The starting design was a 124-residue nanobody set against a mostly helical surface of its target, an ArnR1-like winged helix-turn-helix domain-containing protein from an unclassified Methanothrix. All structures and binding effects described here were computed, not measured.

Target sequence: MPSRRSRDQLVCIILTICLGEGATKTKIIYDAGLNFNTVKSYLGLLIRKGLIEVVQGDLIRYKTTPKGEKALRCLKELEAIYS

Starting nanobody: QVKLEESGGGSVQTGGSLRLTCAASGRSSSTLNVGWFRQAPGKEREFVSGIMSRVGMRGYADSVKGRFTISRDNAKNTVDLQMNSLKPEDTAIYYCAATSPTKNPFTLERYDYWGQGTQVTVSS

Predicted starting complex, target first:
């Protein structure tokens, strides 16, 4: 099992990729450098927690929500404390 | 257009410390995610440590956790690797590398820019 810190790293990566207009699953896999199953697992978690929303269109995109942006700010603050 | 220059390499005895510095220059270089990698003779290049520019999230290879610390100085536009409790196994050429702020800096792949490398030698 990945450590909590490794999990927070992957959460940060995926939330960052999905900022703004969002990203397709293919783009998330490519930019994160992670395998399909790992990305699928984290996307499921982030959607359940309300940090990412699914946007319907020509292609399905995953977009970081305002709650997800808040989570990124919290993670940044926590990282600064552990520095 | 982005240039990375490593400094701080050298020779130390087991248990010693070194601080490597990666100076970045060029357009938008302050926004890049940065990683440190190393390659010993006859071995594959391996990830050592990385830092996300946006969040400051840090990562370390298991072999260096607790001994190495990565840090970023925004004013100087540098990323440092403080290496403590050095072992002969840490002997390698250390490379600074940088990639897009959206790309994962905690893996070997997908780095767009690489420094020239700096030698670190740890003697018994």
């Amino acid at each position: 099992m990945p450590s909590r810190r490794s999990r927070d790293q992957l959460v940060c990566i995926i939330l960052t990729i999905c900022l703004g207009e969002g990203a397709t699953k293919t783009k998330i896999i490519y930019d994160a450098g992670l395998n399909f199953n790992t990305v699928k697992s984290y996307l499921g978690l982030l959607i359940r927690k309300g940090l990412i929303e699914v946007v319907q269109g020509d292609l399905i995109r995953y977009k970081t929500t305002p709650k997800g942006e808040k989570a990124l700010r919290c993670l940044k603050e926590l990282e600064a404390i552990y520095s | 257009q982005v240039k990375l220059e490593e400094s701080g390499g050298g020779s130390v005895q087991t248990g010693g410390s070194l601080r490597l510095t990666c100076a970045a220059s060029g357009r938008s270089s302050s926004t890049l995610n940065v990683g440190w990698f190393r390659q010993a003779p006859g071995k594959e290049r391996e990830f050592v440590s990385g830092i996300m520019s946006r969040v400051g999230m840090r990562g370390y290879a298991d072999s260096v956790k607790g001994r190495f610390t990565i840090s970023r100085d925004n004013a100087k536009n540098t990323v440092d690797l403080q290496m403590n409790s050095l072992k002969p196994e840490d002997t390698a050429i250390y490379y600074c590398a940088a990639t897009s702020p959206t790309k994962n800096p905690f893996t070997l792949e997908r780095y767009d820019y690489w420094g020239q490398g700096t030698q670190v030698t740890v003697s018994s």

Residues are numbered sequentially along each chain, not by an antibody scheme. In the binder's CDR2 loop, Met52, Val55 and Met57 gathered around target Cys12, while Arg54 lay against target Leu19. Binder Arg58 made backbone hydrogen bonds to target Arg5, Gln9 and Glu79, and a salt bridge with that glutamate.

In CDR3, Thr102 rested on target Ile17, and Phe106 on target Gln9 and Ile13. Binder Asn104 packed against target Ile13 and Ala32 and hydrogen-bonded to the target backbone at Asp31 and Ala32. Binder Arg110 hydrogen-bonded to target Tyr30. Each step below altered the best design so far, called the reference.

## Step 1: M52I, R54M, N104M, R110W

The predicted verdict on M52I, R54M, N104M and R110W together was greatly reduced binding. The variant could not be placed reliably on the target. Methionine cannot reproduce the side-chain hydrogen bonding of binder Asn104, but any of the four changes could have been responsible.

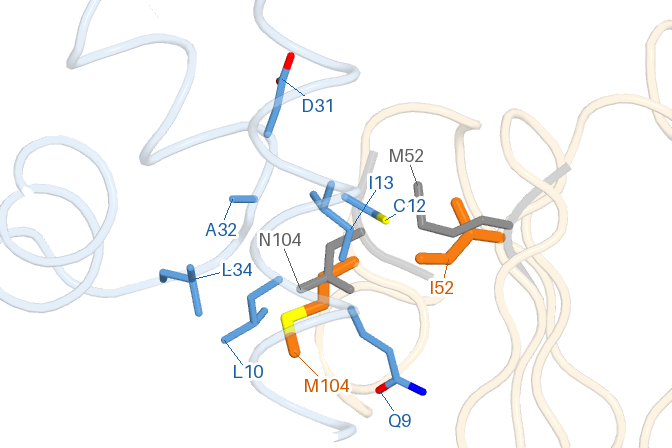
N104M and M52I, with old side chains in gray, new ones in orange, and target residues including Cys12, Ile13, Asp31 and Ala32 in blue. Only one of the repeated predictions is pictured each time, with dashes for its possible hydrogen bonds; some don't hold up in repeat predictions, and the text doesn't count them.

## Step 2: L108E, R110L

The L108E, R110L variant gained predicted affinity and became the reference. Binder Leu110 gave up the arginine's hydrogen bond to target Tyr30 and only brushed the stretch from Tyr30 to Gly33. Position 108 had no lasting contact before or after, so the contacts did not explain the gain.

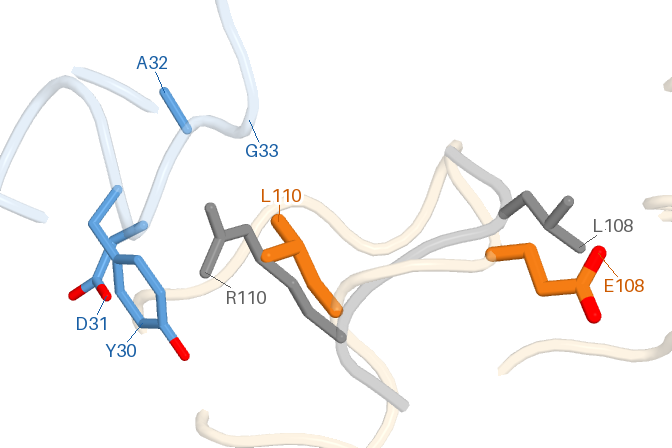
R110L and L108E with target Tyr30, Asp31, Ala32 and Gly33.

## Step 3: V55F, G56A

In the prediction, the V55F, G56A variant seemed to bind far less strongly than the reference, and its position was uncertain. Binder Val55 had nestled among target Cys12, Leu75 and Lys76, with Gly56 grazing target Glu79. A phenyl ring may have crowded that site, or the loop may have needed glycine's flexibility.

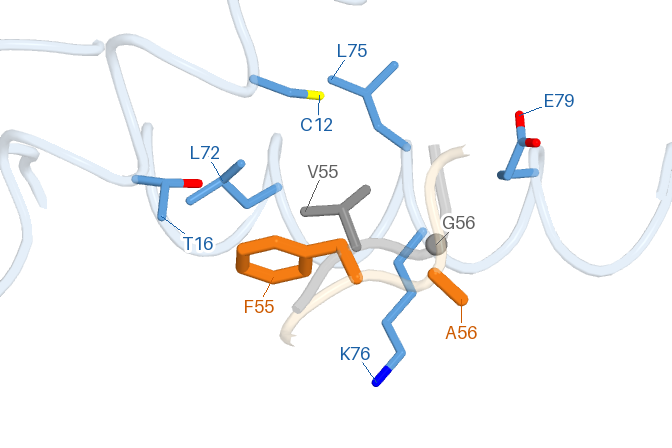
V55F and G56A with target Cys12, Leu75, Lys76 and Glu79.

## Step 4: M57Y, G59N, K103H, N104V

Binding was modelled for M57Y, G59N, K103H and N104V together, and the result was a large loss. No dependable complex emerged. The changes replaced binder Met57, which had lain along target Asp8, Gln9 and Cys12, as well as Lys103 and Asn104, both in contact with target Asp31. Either loop could have suffered.

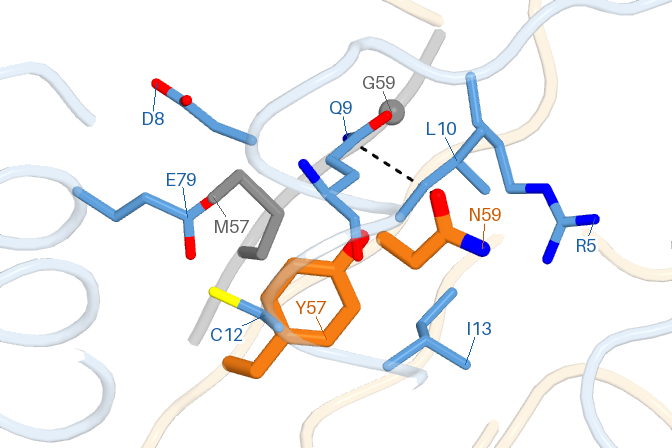
M57Y and G59N with target Arg5, Asp8, Gln9 and Cys12.

## Step 5: R54F, K103N, E109Y, L110Y

Variant R54F, K103N, E109Y, L110Y, assessed against the target, showed a large loss in predicted affinity. Binder Arg54 and Lys103 had leaned on target Leu19 and Asp31 respectively, while Glu109 and Leu110 had only skimmed the surface. Three new aromatic rings may have been hard to accommodate, but the structure was too uncertain to tell.

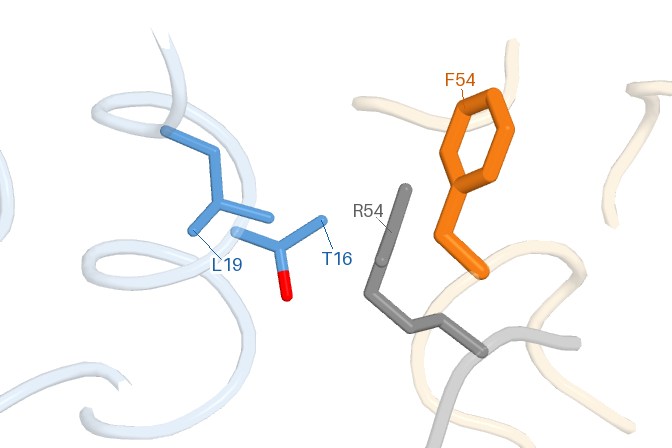
R54F with target Thr16 and Leu19.

## Step 6: G56P, N104L

The computed verdict on G56P with N104L was much weaker binding, with no trustworthy placement. Leucine resembles asparagine in size but lacks the amide with which binder Asn104 bonded to the backbone of target Ala32. Proline also restricts a backbone that glycine leaves free, so either change was a plausible cause.

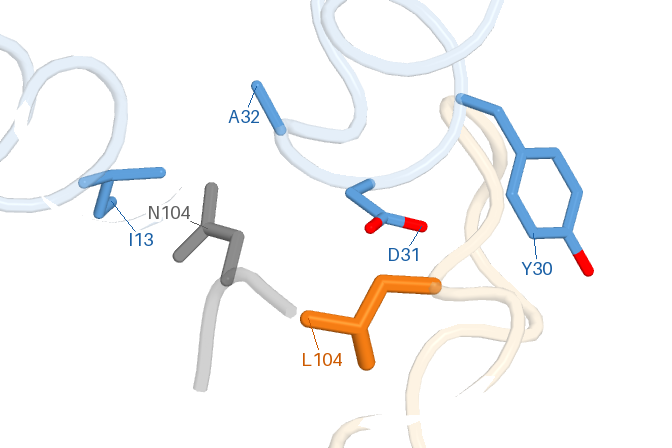
N104L, with the variant laid onto the earlier design's pose, near target Ile13, Tyr30, Asp31 and Ala32.

## Step 7: F106M

The F106M variant lost predicted affinity. Binder Met106 still reached target Gln9 but no longer Ile13, which binder Pro105 now touched. In CDR2, Met52 lost target Cys12, and Val55 lost target Leu75 and Lys76. This suggested that the broad, rigid ring helped seat both loops.

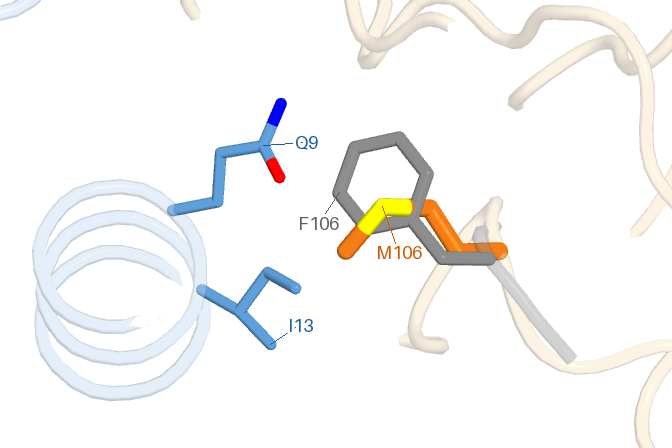
F106M with target Gln9 and Ile13.

## Step 8: T31K, R54L, T107V, D112S

As modelled, the T31K, R54L, T107V, D112S variant seemed to bind more strongly than the reference, and all four changes were carried forward. Where Arg54 had packed against target Leu19, Leu54 lightly touched target Thr16, Leu19 and Lys76. Binder Val107 began to graze target Ala32 and Gly33, and binder Met57 reached target Glu79. Binder positions 31 and 112 still made no lasting contact. Modest nonpolar groups at the rim may have helped, though none was tested alone.

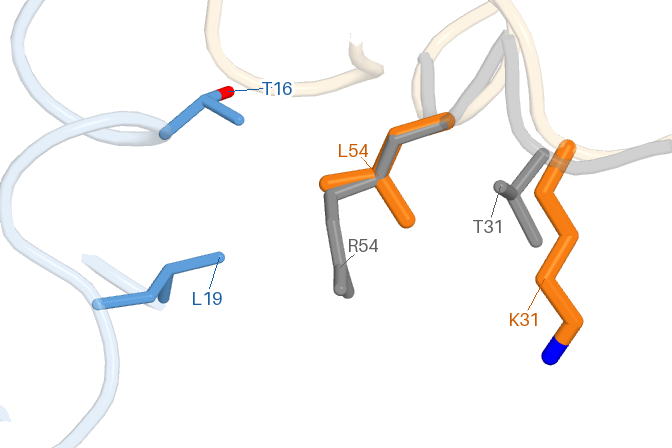
R54L and T31K with target Thr16 and Leu19.

## Step 9: L54F, V55L

When binding was computed for L54F with V55L, the result fell far below the reference. Binder Phe54 settled against target Thr16, Leu19 and Leu72. Binder Leu55 traded target Cys12 and Leu75 for Leu72 and added a backbone hydrogen bond to target Lys76. Meanwhile, binder Met52 lost target Ile13 and binder Met57 lost target Glu79, as though the larger pair had displaced the loop.

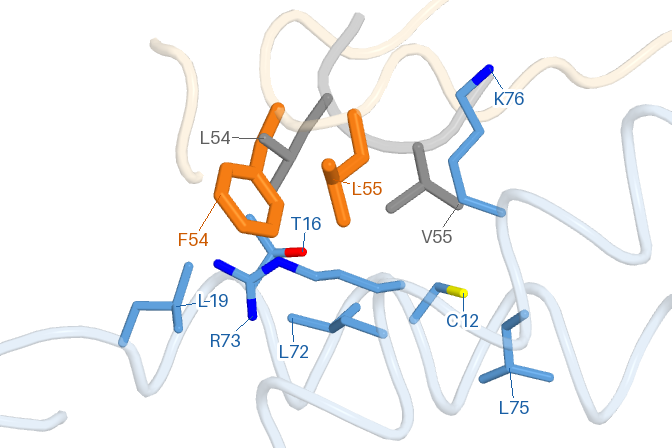
V55L and L54F with target Cys12, Thr16, Leu19, Leu72, Leu75 and Lys76.

## Step 10: S28G

Variant S28G, modelled against the target, showed essentially no change in affinity. Neither serine nor glycine at this CDR1 position engaged the target steadily, and the reference kept Ser28.

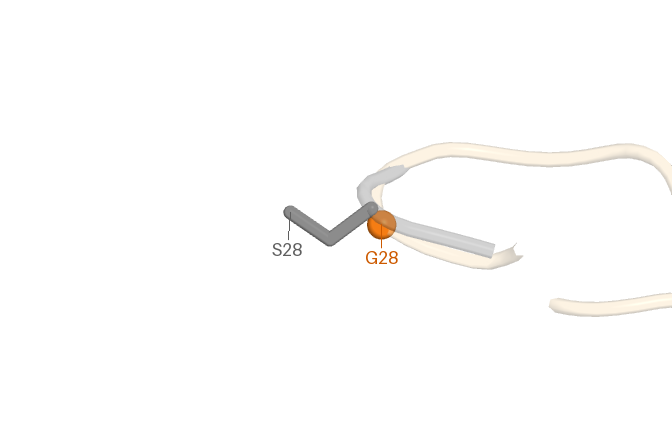
S28G, with no target residue near enough to be drawn.

## Step 11: V34M

The predicted verdict on V34M was improved binding, and this variant became the reference. Neither residue at this CDR1 position held a target contact, and binder Met57 and Arg58 lost their packing against target Glu79 and Ser83 respectively. The contacts did not account for the gain. Methionine may have supported the loops from within the nanobody.

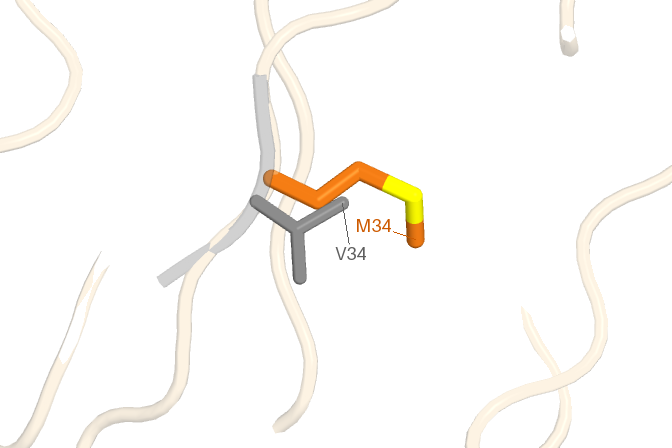
V34M, with no target residue close enough to appear.

## Step 12: L110H

The L110H variant lost a great deal of predicted affinity. In place of leucine's light touch, binder His110 hydrogen-bonded to the backbone of target Tyr30 and packed against target Asp31. These closer contacts offered no clear reason for the loss, although a new hydrogen bond does not always repay the cost of stripping water from polar groups.

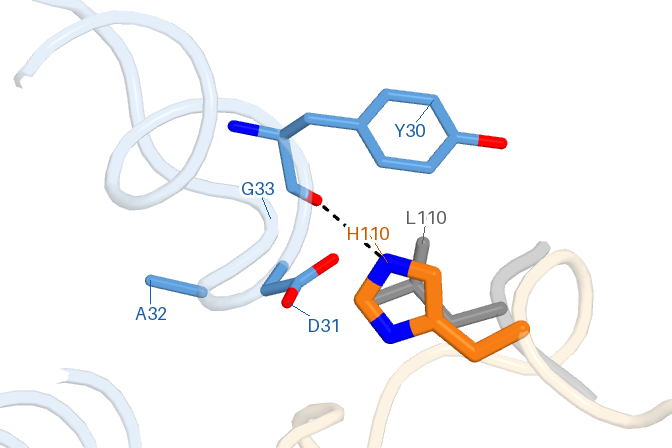
L110H with target Tyr30, Asp31, Ala32 and Gly33.

## Step 13: V55I, R58Q

The V55I, R58Q variant appeared, by prediction, to bind much less strongly than the reference. Binder Ile55 kept target Cys12 but exchanged target Leu75 and Lys76 for Leu72. Binder Gln58 retained the backbone hydrogen bond to target Gln9 but lost both the backbone bond and the salt bridge to target Glu79. The missing charge and the shifted packing could each have contributed.

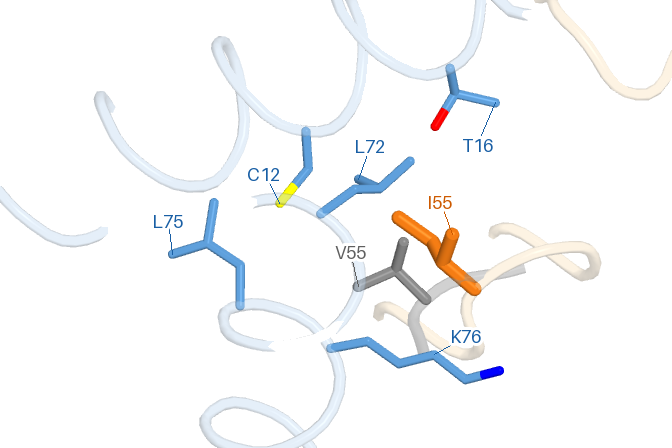
V55I with target Cys12, Leu72, Leu75 and Lys76.

## Step 14: L54I, M57F

Binding was examined for L54I with M57F, and the predicted result was a large loss. Binder Ile54 rested on target Thr16, which binder Met52 no longer reached. Binder Phe57 kept the methionine's partners and added target Leu75 and Glu79. Despite the wider contact, the branched or rigid replacements may have fitted less comfortably.

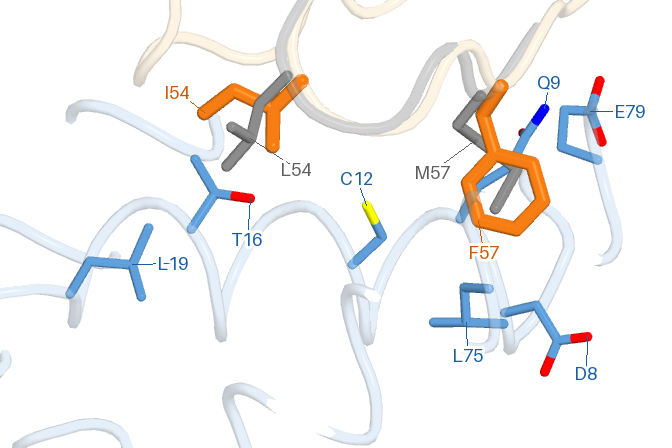
M57F and L54I with target Asp8, Gln9, Cys12, Thr16, Leu75 and Glu79.

## Step 15: V55A, S100D, T102V, L110R

Variant V55A, S100D, T102V, L110R, evaluated against the target, showed a steep drop in computed affinity. Binder Ala55 left target Leu75 and made only glancing contacts. Binder Val102 stayed on target Ile17 but, lacking a hydroxyl, lost the hydrogen bond that Thr102 by then made to target Asp31. Binder Arg110 engaged target Tyr30 and Asp31, while Asp100 found no steady partner. The losses at 55 and 102 were plausible causes, but neither was isolated.

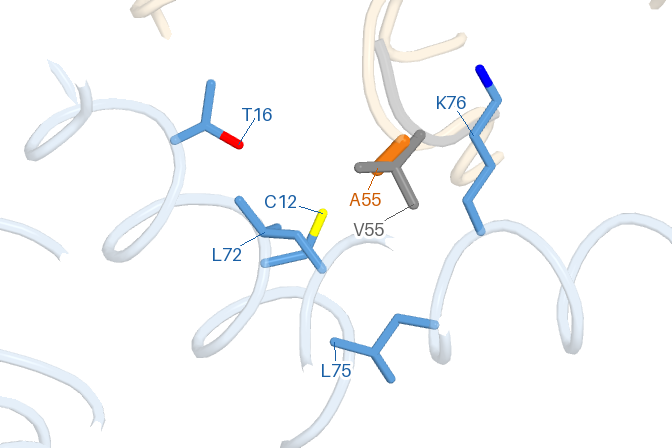
V55A with target Cys12, Leu75 and Lys76.

## Step 16: F106S

The modelled verdict on F106S was sharply reduced binding. The small, polar serine let go of target Gln9 and Ile13. Binder Met52 and Val55 both lost target Cys12, and Val55 also lost target Leu75. As with methionine, removing the ring disturbed CDR2, and the heavier penalty fitted a need for nonpolar bulk here.

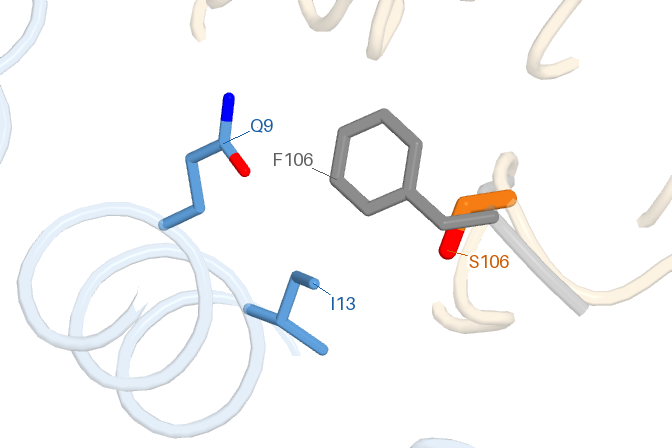
F106S with target Gln9 and Ile13.

## Step 17: V55A, G56W, T102I, L110A

The V55A, G56W, T102I, L110A variant lost much of its predicted affinity, and its contacts could not be read reliably. It shortened binder Val55 and Leu110, removed the hydroxyl that bonded to target Asp31, and put tryptophan where glycine had skirted target Glu79. These effects could not be separated.

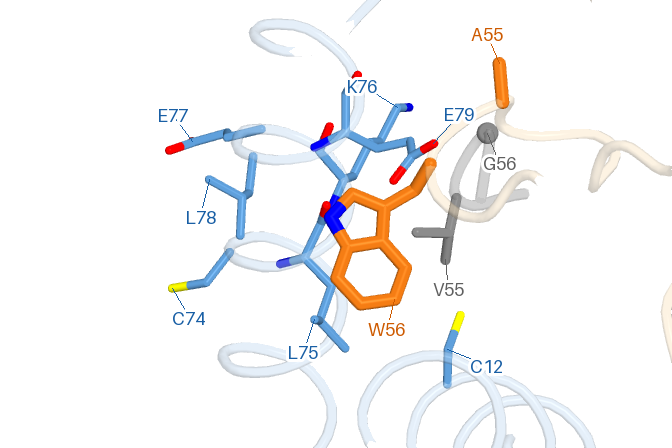
V55A and G56W, with the variant overlaid on the earlier design's pose, near target Cys12, Leu75, Lys76 and Glu79.

## Step 18: L110F

In the computed comparison, the L110F variant seemed to bind far more weakly than the reference. Binder Phe110 pressed against target Asp31, Ala32 and Gly33, while binder Thr102 came away from target Ile17. Together with L110H, this suggested that a ring here, polar or not, suited the seating of CDR3 less well than leucine did.

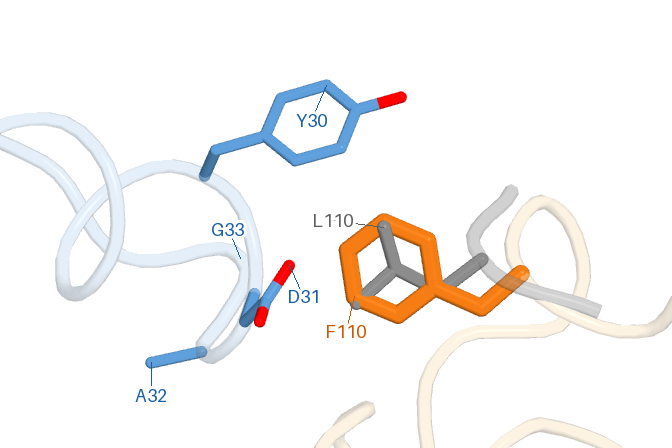
L110F with target Tyr30, Asp31, Ala32 and Gly33.

## Step 19: S53K

Binding was predicted for S53K, and the result was rough parity with the reference. Although it lay in CDR2 beside Met52, position 53 made no persistent target contact with either side chain. The change was not kept.

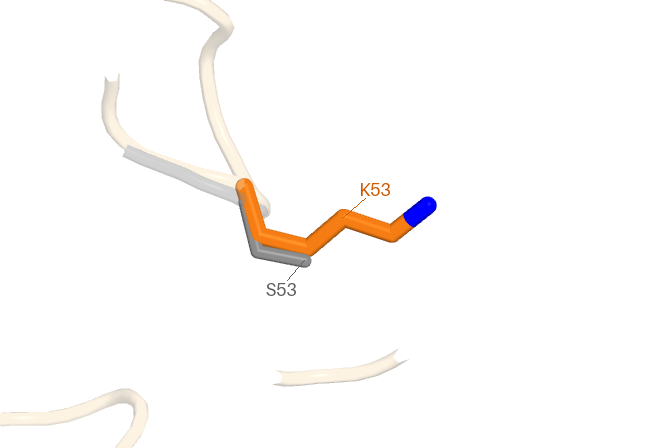
S53K, with no target residue within drawing range.

## The best design and what the target favored

The best design came from step 11 and was predicted to bind far better than the start. It carried T31K, V34M, R54L, T107V, L108E, R110L and D112S.

Final sequence: QVKLEESGGGSVQTGGSLRLTCAASGRSSSKLNMGWFRQAPGKEREFVSGIMSLVGMRGYADSVKGRFTISRDNAKNTVDLQMNSLKPEDTAIYYCAATSPTKNPFVEELYSYWGQGTQVTVSS

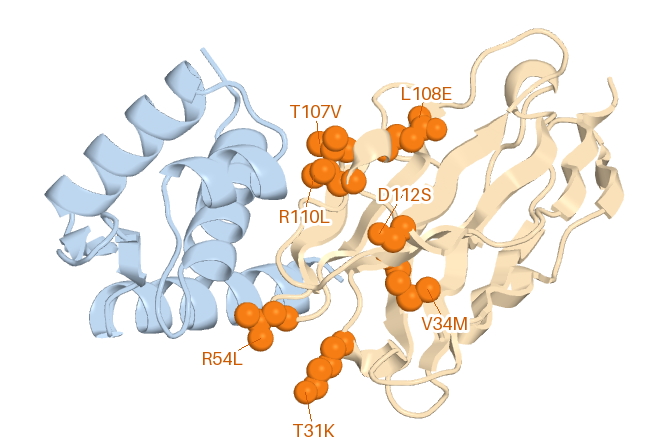
The whole final complex, with the target in pale blue, the binder in pale orange and side chains that differ from the start as orange spheres.

The predictions favored keeping the central contacts and adjusting the residues around them. That center was largely nonpolar: binder Met52 on target Cys12, Ile13 and Thr16, a compact Val55 among target Cys12, Leu75 and Lys76, a flexible Met57 along target Asp8, Gln9 and Cys12, and an aromatic Phe106 over target Gln9 and Ile13. Polar anchors flanked it, with a positive Arg58 paired to target Glu79, and binder Thr102, Lys103 and Asn104 gathered at target Asp31, the threonine and asparagine supplying hydrogen bonds. Of these positions, only 106 was tested alone.

Outside the center, the predictions preferred methionine at binder position 34 and a lightly touching leucine at 110, and were indifferent to the changes tried at 28 and 53. They disfavored removing the ring at 106 or adding one at 110, along with every combination that resized Val55 or replaced Gly56, Met57, Arg58, Thr102 or Asn104. Extra contacts were a poor guide: this target, as modelled, favored modest side chains at the rim that left both loops seated.